Engineer: The binder covers a mostly helical patch on an ancestral 20S proteasome beta subunit. The target sequence is: MTQIVYNGRYLLADRRCTYGYYTPIEAPKVFKIQVGDITRYFAFSGSFKECALGEEVVRSIFDPEVQAKVRSILGEDALDRFLGIVIDVTPEGKQVSLINYAGDMCEIDRNQFIAIGAMHSEISAAWRVWELMCENQDPGSSGSLNSLKDFVRFVTKGTEFDQTDRKLDVYDLATGELLCV

The starting 69-residue minibinder is: GFSFKEILFFLKIFLEAYKALQKIQKEVEEEIREGGLNIEDFQDLLDDIQDQFVDDSLEVLKEYMKENQ

The predicted pose of the binder on its target:
């Protein structure tokens, strides 16, 4: 299962990938590509096959061959399925969207906290508490990388999705830098 | 203001309560389904309960922080 969070600046994901009964492996789940003049960041929830198809979707939005491939591999109704988060950066600004396998983008507030994947409901609810308390103590502190990584590790601690001893990949959208924490 | 340790303590309590609520709601959903009822008819109520719990918890926390400045 996958955990992805976005706090308005940092796009963070875990690295744990599972293959049925095989030993889990570590692999990236947050990515950066160039699409014309757009720098596109994305992270998807799903299996390796689903994420690979998702990458084809984000490289070639509304390509009939990609859409036919999605239906063939994932089923006839798969185009309406939720895929993940896409963040497009241009000189004009930043657009944050939720995307389905058809390539339909639902734009959201670029400062909105988003949690995708395992424990997304708990993470989203807990973030409201975390943000309120951090901002009360030190305005702006909830937006830091250290705040985000500490939050994710604390919320997942003791669950099957525990991240306390695992590497996390983070894109800093202000710099374009990939950080491994 | 609150120390980092106090932040973690309140977050832990909130998470335990939220997870307990989710467990109860899953049991309610199973009972509705086993009773032959359409869970979709009750989904708005179940979602409203979760939202209200979060909102009420935040109000309590805001009041606590205001009183302990």
């Amino acid at each position: 299962m996958t955990q992805i969070v976005y706090n308005g600046r940092y796009l963070l994901a875990d690295r744990r990938c599972t293959y049925g009964y095989y030993t889990p492996i570590e692999a990236p789940k947050v990515f950066k590509i160039q699409v014309g003049d757009i720098t596109r960041y994305f992270a998807f929830s799903g299996s390796f096959k689903e994420c690979a198809l998702g990458e084809e979707v984000v490289r070639s939005i509304f390509d009939p061959e990609v859409q036919a491939k999605v239906r063939s591999i994932l089923g006839e109704d798969a185009l309406d399925r939720f895929l993940g988060i896409v963040i497009d950066v241009t000189p004009e600004g930043k657009q944050v969207s939720l995307i389905n396998y058809a390539g339909d983008m639902c734009e959201i507030d670029r400062n909105q906290f988003i949690a995708i994947g395992a424990m997304h409901s708990e993470i989203s609810a807990a973030w409201r508490v975390w943000e309120l308390m951090c901002e009360n103590q030190d305005p702006g502190s909830s937006g830091s990388l250290n705040s985000l990584k500490d939050f994710v590790r604390f919320v997942t601690k003791g669950t099957e999705f525990d991240q306390t001893d695992r590497k996390l990949d983070v894109y800093d959208l202000a710099t374009g830098e990939l950080l491994c924490v | 203001g609150f120390s980092f340790k106090e932040i973690l303590f309140f977050l832990k309590i909130f998470l335990e309560a939220y997870k307990a609520l989710q467990k109860i709601q899953k049991e309610v959903e199973e009972e509705i389904r086993e009773g032959g009822l359409n869970i979709e008819d009750f989904q708005d109520l179940l979602d409203d309960i979760q939202d209200q719990f979060v909102d009420d918890s935040l109000e309590v926390l805001k009041e606590y922080m205001k009183e302990n400045q």

How do they meet?

Analyst: Two binder helices lie across the patch. The first covers the target's hydrophobic Ala126, Val129, Trp130 and Phe154 and reaches Glu122. The second runs along the target's Arg128, Leu132 and Met133. All structures and effects on binding here are computed predictions, not measurements. Each design is compared with the baseline, the best one so far.

Engineer: Is binding worse or better with the binder changes Phe10Asn, Leu11Phe and Lys12Ala?

Analyst: Predicted to be far worse, with no reliable placement on the target. In the baseline, Leu11 nestles among the target's Ala126, Val129, Trp130, Phe151 and Phe154, while Phe10 covers Met133 and Lys12 meets Phe154. Crowding the center or losing hydrophobic cover could each be responsible.

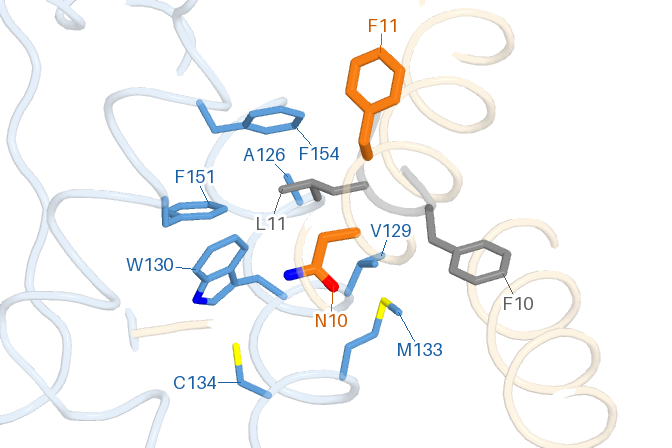
Leu11Phe and Phe10Asn overlaid on the earlier pose near target Trp130, Met133 and Phe154, with old side chains gray, new ones orange and target residues blue. In every panel, a dashed line is a polar contact in that particular model; the text goes by what most predictions agree on, which may be fewer bonds.

Engineer: Up, down or flat after Tyr18His?

Analyst: Predicted binding goes down, and the pose becomes uncertain. Tyr18 rests against the target's Ser121, Glu122 and Ala125. Histidine's smaller, more polar ring probably covers them less well.

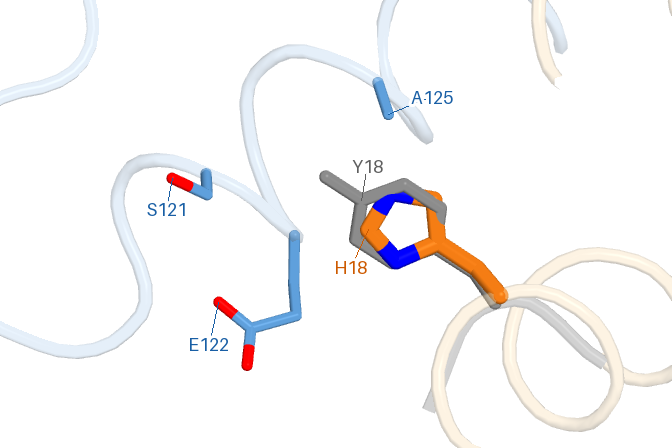
Tyr18His beside target Ser121, Glu122 and Ala125.

Engineer: How would you classify binding with Glu6Tyr, Tyr18Asn and Leu58Asp?

Analyst: Greatly decreased in the prediction, with no dependable pose. Glu6 only grazes the target's Met133, but the other changes remove the Tyr18 ring and put a short acid where Leu58 meets the target's Arg128 and Val129. Their effects can't be separated.

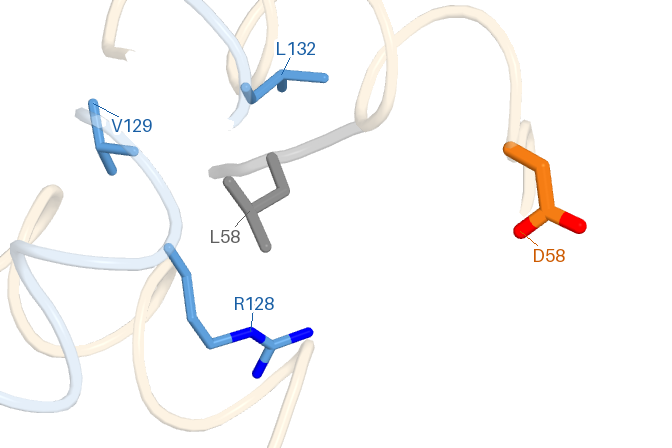
Leu58Asp overlaid on the earlier pose near target Arg128, Val129 and Leu132.

Engineer: Is Leu58Phe likely to hurt the interaction?

Analyst: Yes, it likely hurts badly, and the binder finds no settled position. Both side chains are hydrophobic, so I suspect shape: a rigid ring may not fit beside the target's Arg128 and Val129.

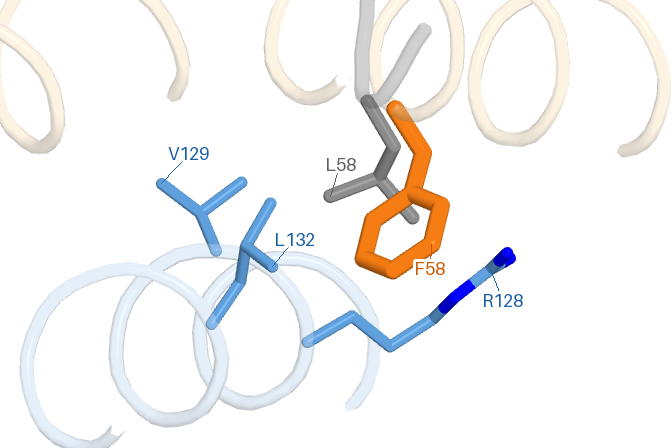
Leu58Phe beside target Arg128, Val129 and Leu132.

Engineer: Which binds more tightly, the baseline or a design with Phe10Tyr, Phe14Leu and Leu61Tyr?

Analyst: The baseline, by a wide predicted margin; the new pose is unreliable. Phe10 and Leu61 flank the target's Met133, and Phe14 covers Ala125, Ala126 and Val129. Adding hydroxyls and reshaping three hydrophobic contacts may spoil the fit.

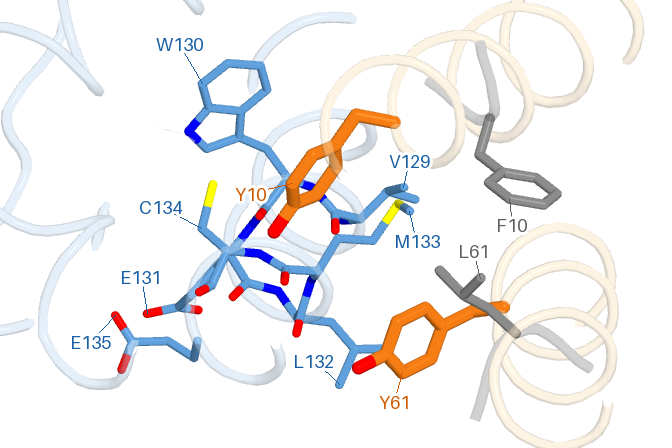
Leu61Tyr and Phe10Tyr overlaid on the earlier pose near target Leu132 and Met133.

Engineer: Worse or better with Ser3His?

Analyst: Neither; predicted binding is about the same. Ser3, in the binder's opening loop, just brushes the target's Gln137, and histidine makes no lasting contact. There seems little to lose here.

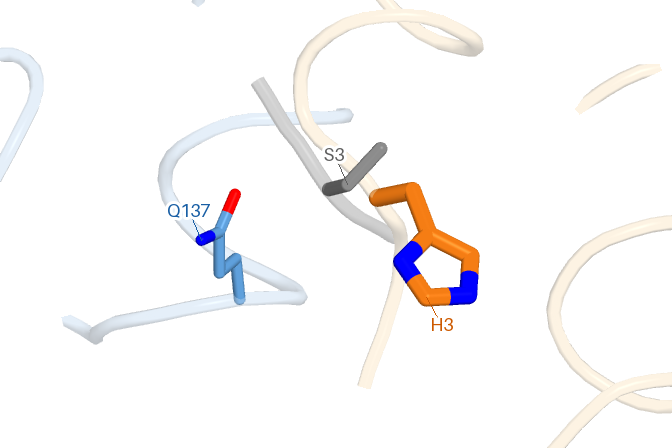
Ser3His near target Gln137.

Engineer: Does binding go up, go down or stay flat after Lys19Arg, Gln22Leu and Lys62Arg?

Analyst: Sharply up in the prediction, making this the baseline. Lys19 hardly reaches the target, whereas Arg19 forms a salt bridge with its Glu122 and a hydrogen bond to the Val155 backbone. Arginine's broad charged tip suits such bridging. Leu22 and Arg62 keep their predecessors' contacts with Glu122 and Leu132, and the binder's Tyr18 gains a hydrogen bond to Ser121. Arg19 is a plausible contributor, but it isn't isolated.

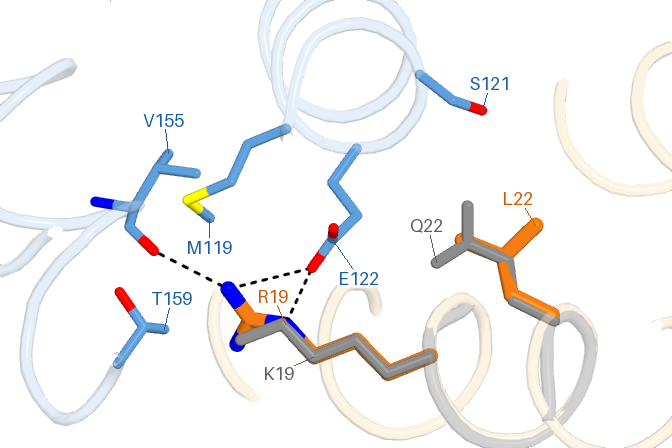
Lys19Arg and Gln22Leu near target Ser121, Glu122 and Val155.

Engineer: Classify binding with Phe2Ala, Phe14Gln and Val54Ala: increased, decreased or unchanged?

Analyst: Predicted to be heavily decreased, without a trustworthy pose. Phe2 bonds to the target's Gln137 through the backbone, which alanine could also do. The likelier costs are polar glutamine over the target's Ala125, Ala126 and Val129, and less bulk against Arg128 at position 54.

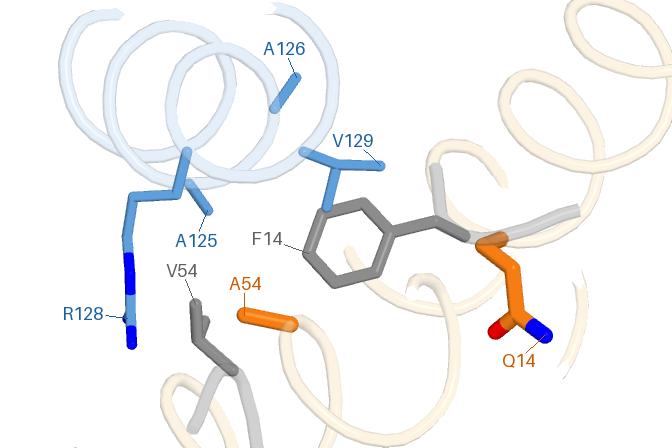
Val54Ala and Phe14Gln near target Ala125, Ala126, Arg128 and Val129.

Engineer: Would Glu6Gln, Leu8Val and Leu15Arg hurt the interaction?

Analyst: Yes, severely, by prediction. Gln6 makes no stable contact, and Val8 keeps the target's Phe154 but loses Trp130. Arg15 gives up Ala126 and Phe154 while forming hydrogen bonds to the Val155 and Lys157 backbone. The binder's Tyr18 and Arg19 also lose their bonds to Ser121 and Val155. The new polar contacts apparently can't repay those losses.

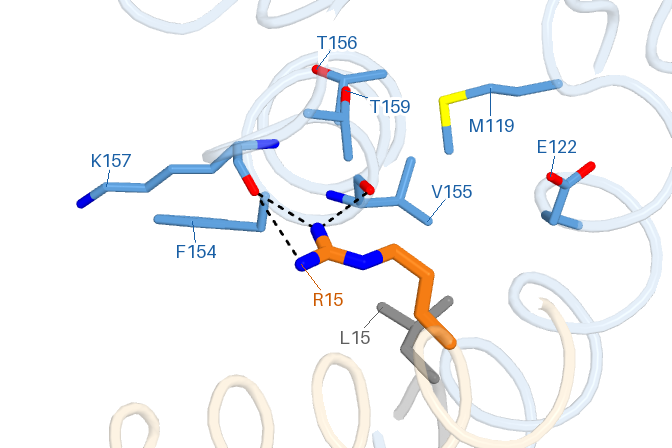
Leu15Arg near target Phe154, Val155, Lys157 and Thr159.

Engineer: Compare Leu22Ala with the baseline: which holds the target more tightly?

Analyst: The baseline is expected to. Leu22 leans on the target's Glu122, which alanine is too short to reach consistently. The binder's Leu15 picks up that contact, but Tyr18 loses its bond to Ser121, so leucine may also steady its neighbor.

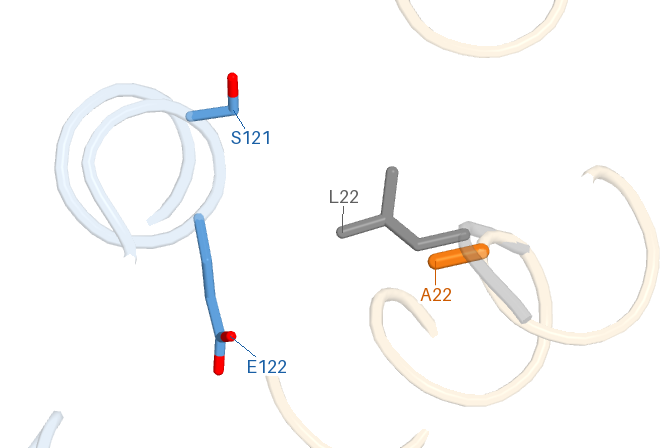
Leu22Ala near target Ser121 and Glu122.

Engineer: Is Tyr18Asn by itself worse or better?

Analyst: Far worse, as modelled. Tyrosine bonds to the target's Ser121 and lies against Glu122 and Ala125; asparagine merely skims the latter two. Together with the histidine result, this suggests the position needs tyrosine's reach and broad ring.

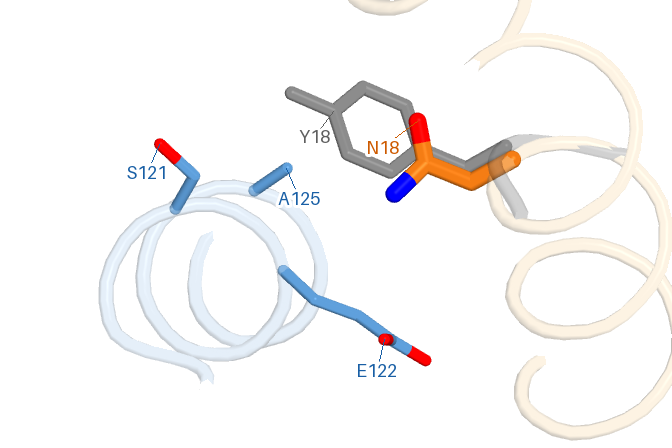
Tyr18Asn beside target Ser121, Glu122 and Ala125.

Engineer: Up, down or flat with Phe2Leu?

Analyst: Predicted to be about flat, so the baseline stays. Leucine keeps the backbone hydrogen bond to the target's Gln137 and adds contact with Met133, while the binder's Phe4 loses Trp130. These may roughly cancel.

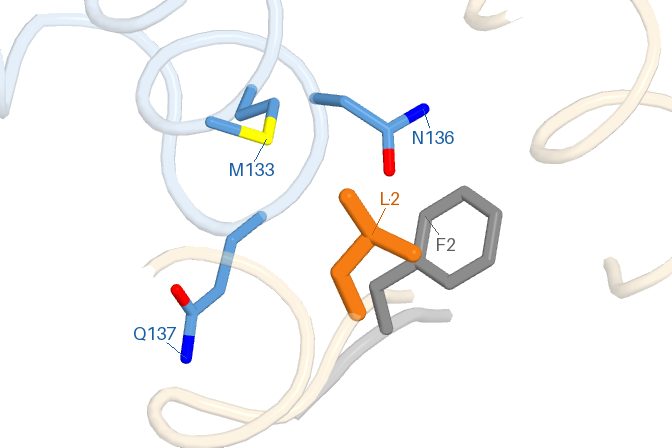
Phe2Leu near target Met133, Asn136 and Gln137.

Engineer: How do you classify the effect of Lys12Glu, Asp55Gln and Leu58Glu?

Analyst: Predicted binding is decreased. Gln55 loses the salt bridge to the target's Arg128. Glu58 forms its own and keeps Leu132, but loses Val129. Position 12 stays marginal, beside Phe154. Moving the acid may be a poor trade, though no change is tested alone.

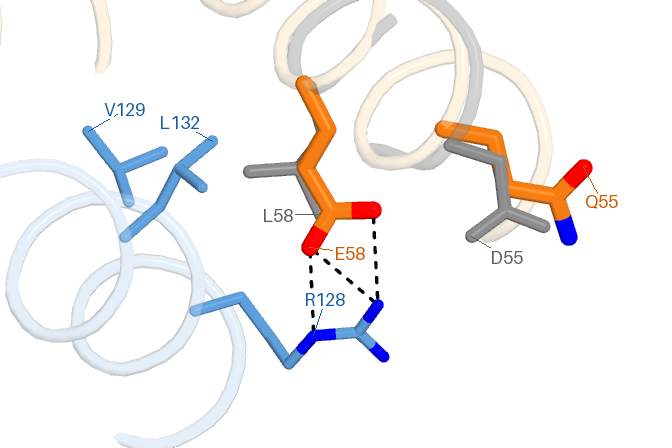
Leu58Glu and Asp55Gln near target Arg128, Val129 and Leu132.

Engineer: Is Lys12Asp likely to hurt?

Analyst: No, it should help, according to the prediction, and it becomes the baseline. Lysine and aspartate both only graze the target's Phe154, so the contacts don't explain the gain.

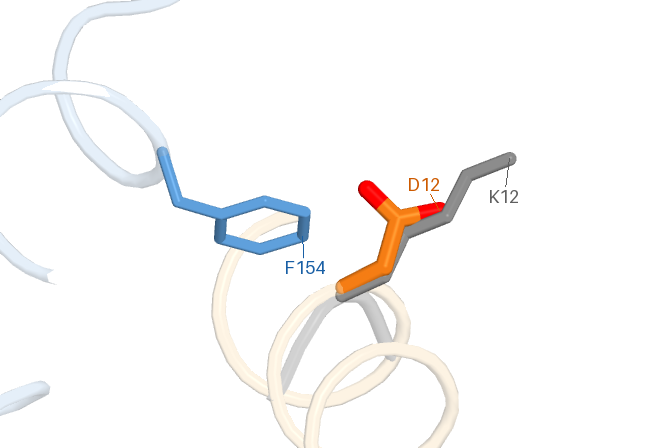
Lys12Asp near target Phe154.

Engineer: Which binds more tightly, that baseline or a design with Arg19Phe, Asp55Gly and Leu58Met?

Analyst: The baseline, by far, in the prediction; the new design has no convincing pose. It removes the charged partners of the target's Glu122 and Arg128 and alters the contact with Val129 and Leu132. Glycine may also loosen the binder's second helix.

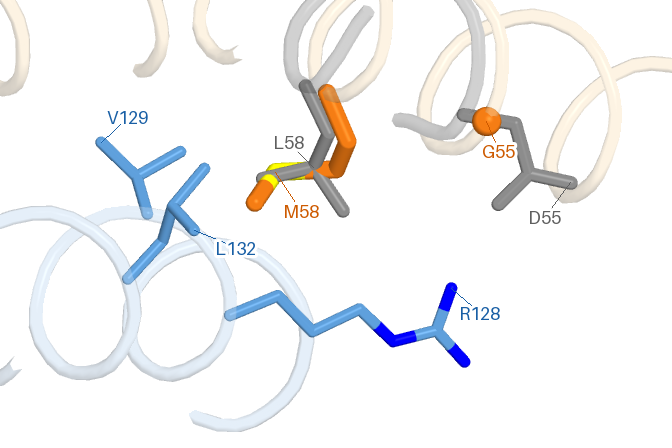
Leu58Met and Asp55Gly near target Arg128, Val129 and Leu132.

Engineer: Worse or better with Phe10His, Phe14Trp and Met65Arg?

Analyst: Predicted to be much worse, with the placement uncertain. Histidine brings polarity to the target's Met133, tryptophan adds bulk over Ala125, Ala126 and Val129, and arginine puts charge where Met65 meets Leu132 and Asn136. Any of these could contribute.

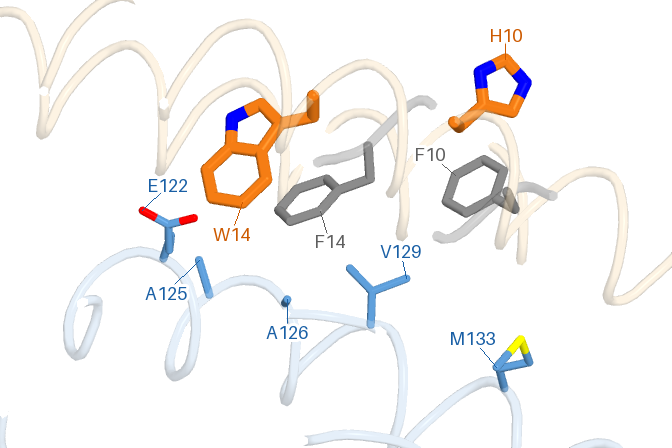
Phe14Trp and Phe10His near target Ala125, Ala126, Val129 and Met133.

Engineer: Up, down or flat after Phe2Leu, Leu8Tyr and Leu58Lys?

Analyst: Up, as computed, and all three carry into the baseline. Leu2 keeps the target's Met133 and makes backbone hydrogen bonds to Asn136 and Gln137. Tyr8 retains leucine's contacts with Trp130 and Phe154, now with an aromatic ring. Lys58 keeps Arg128 and Leu132 but loses Val129, and sets a positive charge beside Arg128. The binder's Asp51 gains a salt bridge to that arginine, perhaps offsetting the repulsion. Phe2Leu alone is about neutral on an earlier baseline, which hints at the other changes or the combination.

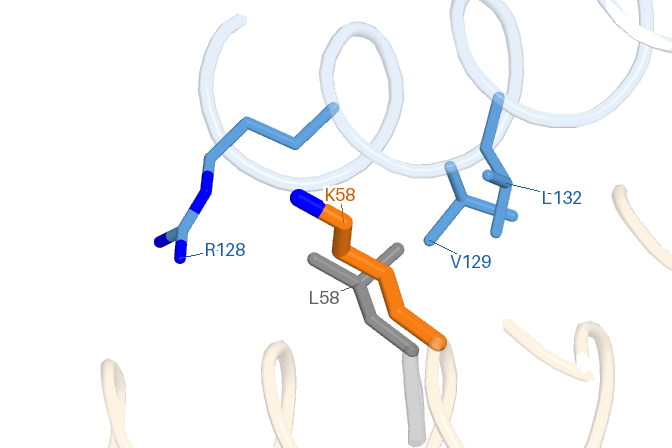
Leu58Lys near target Arg128, Val129 and Leu132.

Engineer: Is binding increased, decreased or unchanged with Phe14Tyr, Gln50Met and Leu61Ile?

Analyst: Strongly decreased in the prediction, with no secure pose. Tyrosine adds a hydroxyl where Phe14 covers the target's Ala125, Ala126 and Val129, and isoleucine reshapes the contact with Met133. Gln50 only brushes Ser121. The responsible change remains unclear.

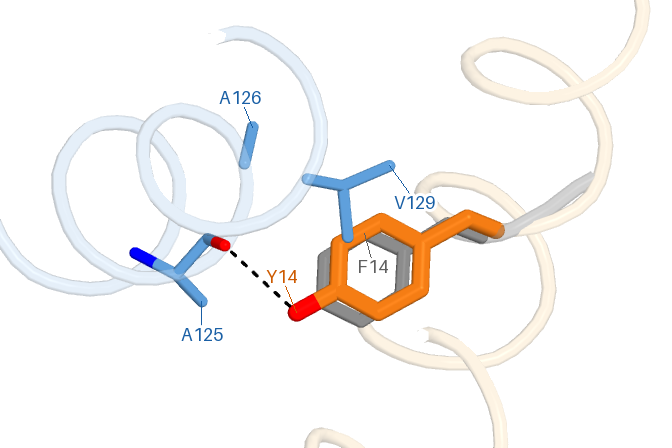
Phe14Tyr beside target Ala125, Ala126 and Val129.

Engineer: Which design comes out best overall?

Analyst: The one carrying Phe2Leu, Leu8Tyr, Lys12Asp, Lys19Arg, Gln22Leu, Leu58Lys and Lys62Arg. It is predicted to bind far better than the start, with a confidently modelled interface. Its sequence is: GLSFKEIYFFLDIFLEAYRALLKIQKEVEEEIREGGLNIEDFQDLLDDIQDQFVDDSKEVLREYMKENQ

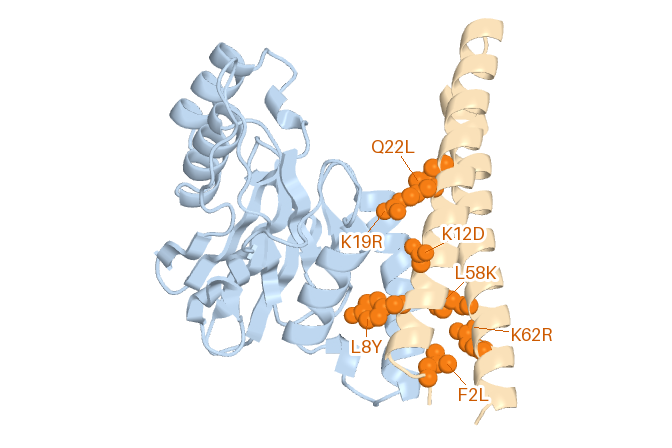
The final complex, with the target pale blue, the binder pale orange and side chains that differ from the start as orange spheres.

Engineer: What does this target want from a binder?

Analyst: The predictions favor a hydrophobic center: binder Leu11, Phe14 and Leu15 over the target's stretch from Ala125 to Trp130 and its Phe154 and Val155, with Phe10 and Leu61 on Met133. Every design altering these fares far worse, though always with several changes at once. Leucine or tyrosine at position 8 covers Trp130 and Phe154.

Around that center, they favor the binder's Tyr18 by the target's Ser121, Leu22 against Glu122, Arg19 reaching the Val155 backbone, and acids at positions 51 and 55 facing Arg128. Aspartate beats lysine at position 12 for unclear reasons, and the opening loop tolerates some variation.

They disfavor smaller side chains at positions 18 and 22 and phenylalanine at 58, where leucine or, in combination, lysine is accommodated. Less certainly, they warn against trading central hydrophobic packing for polar contacts.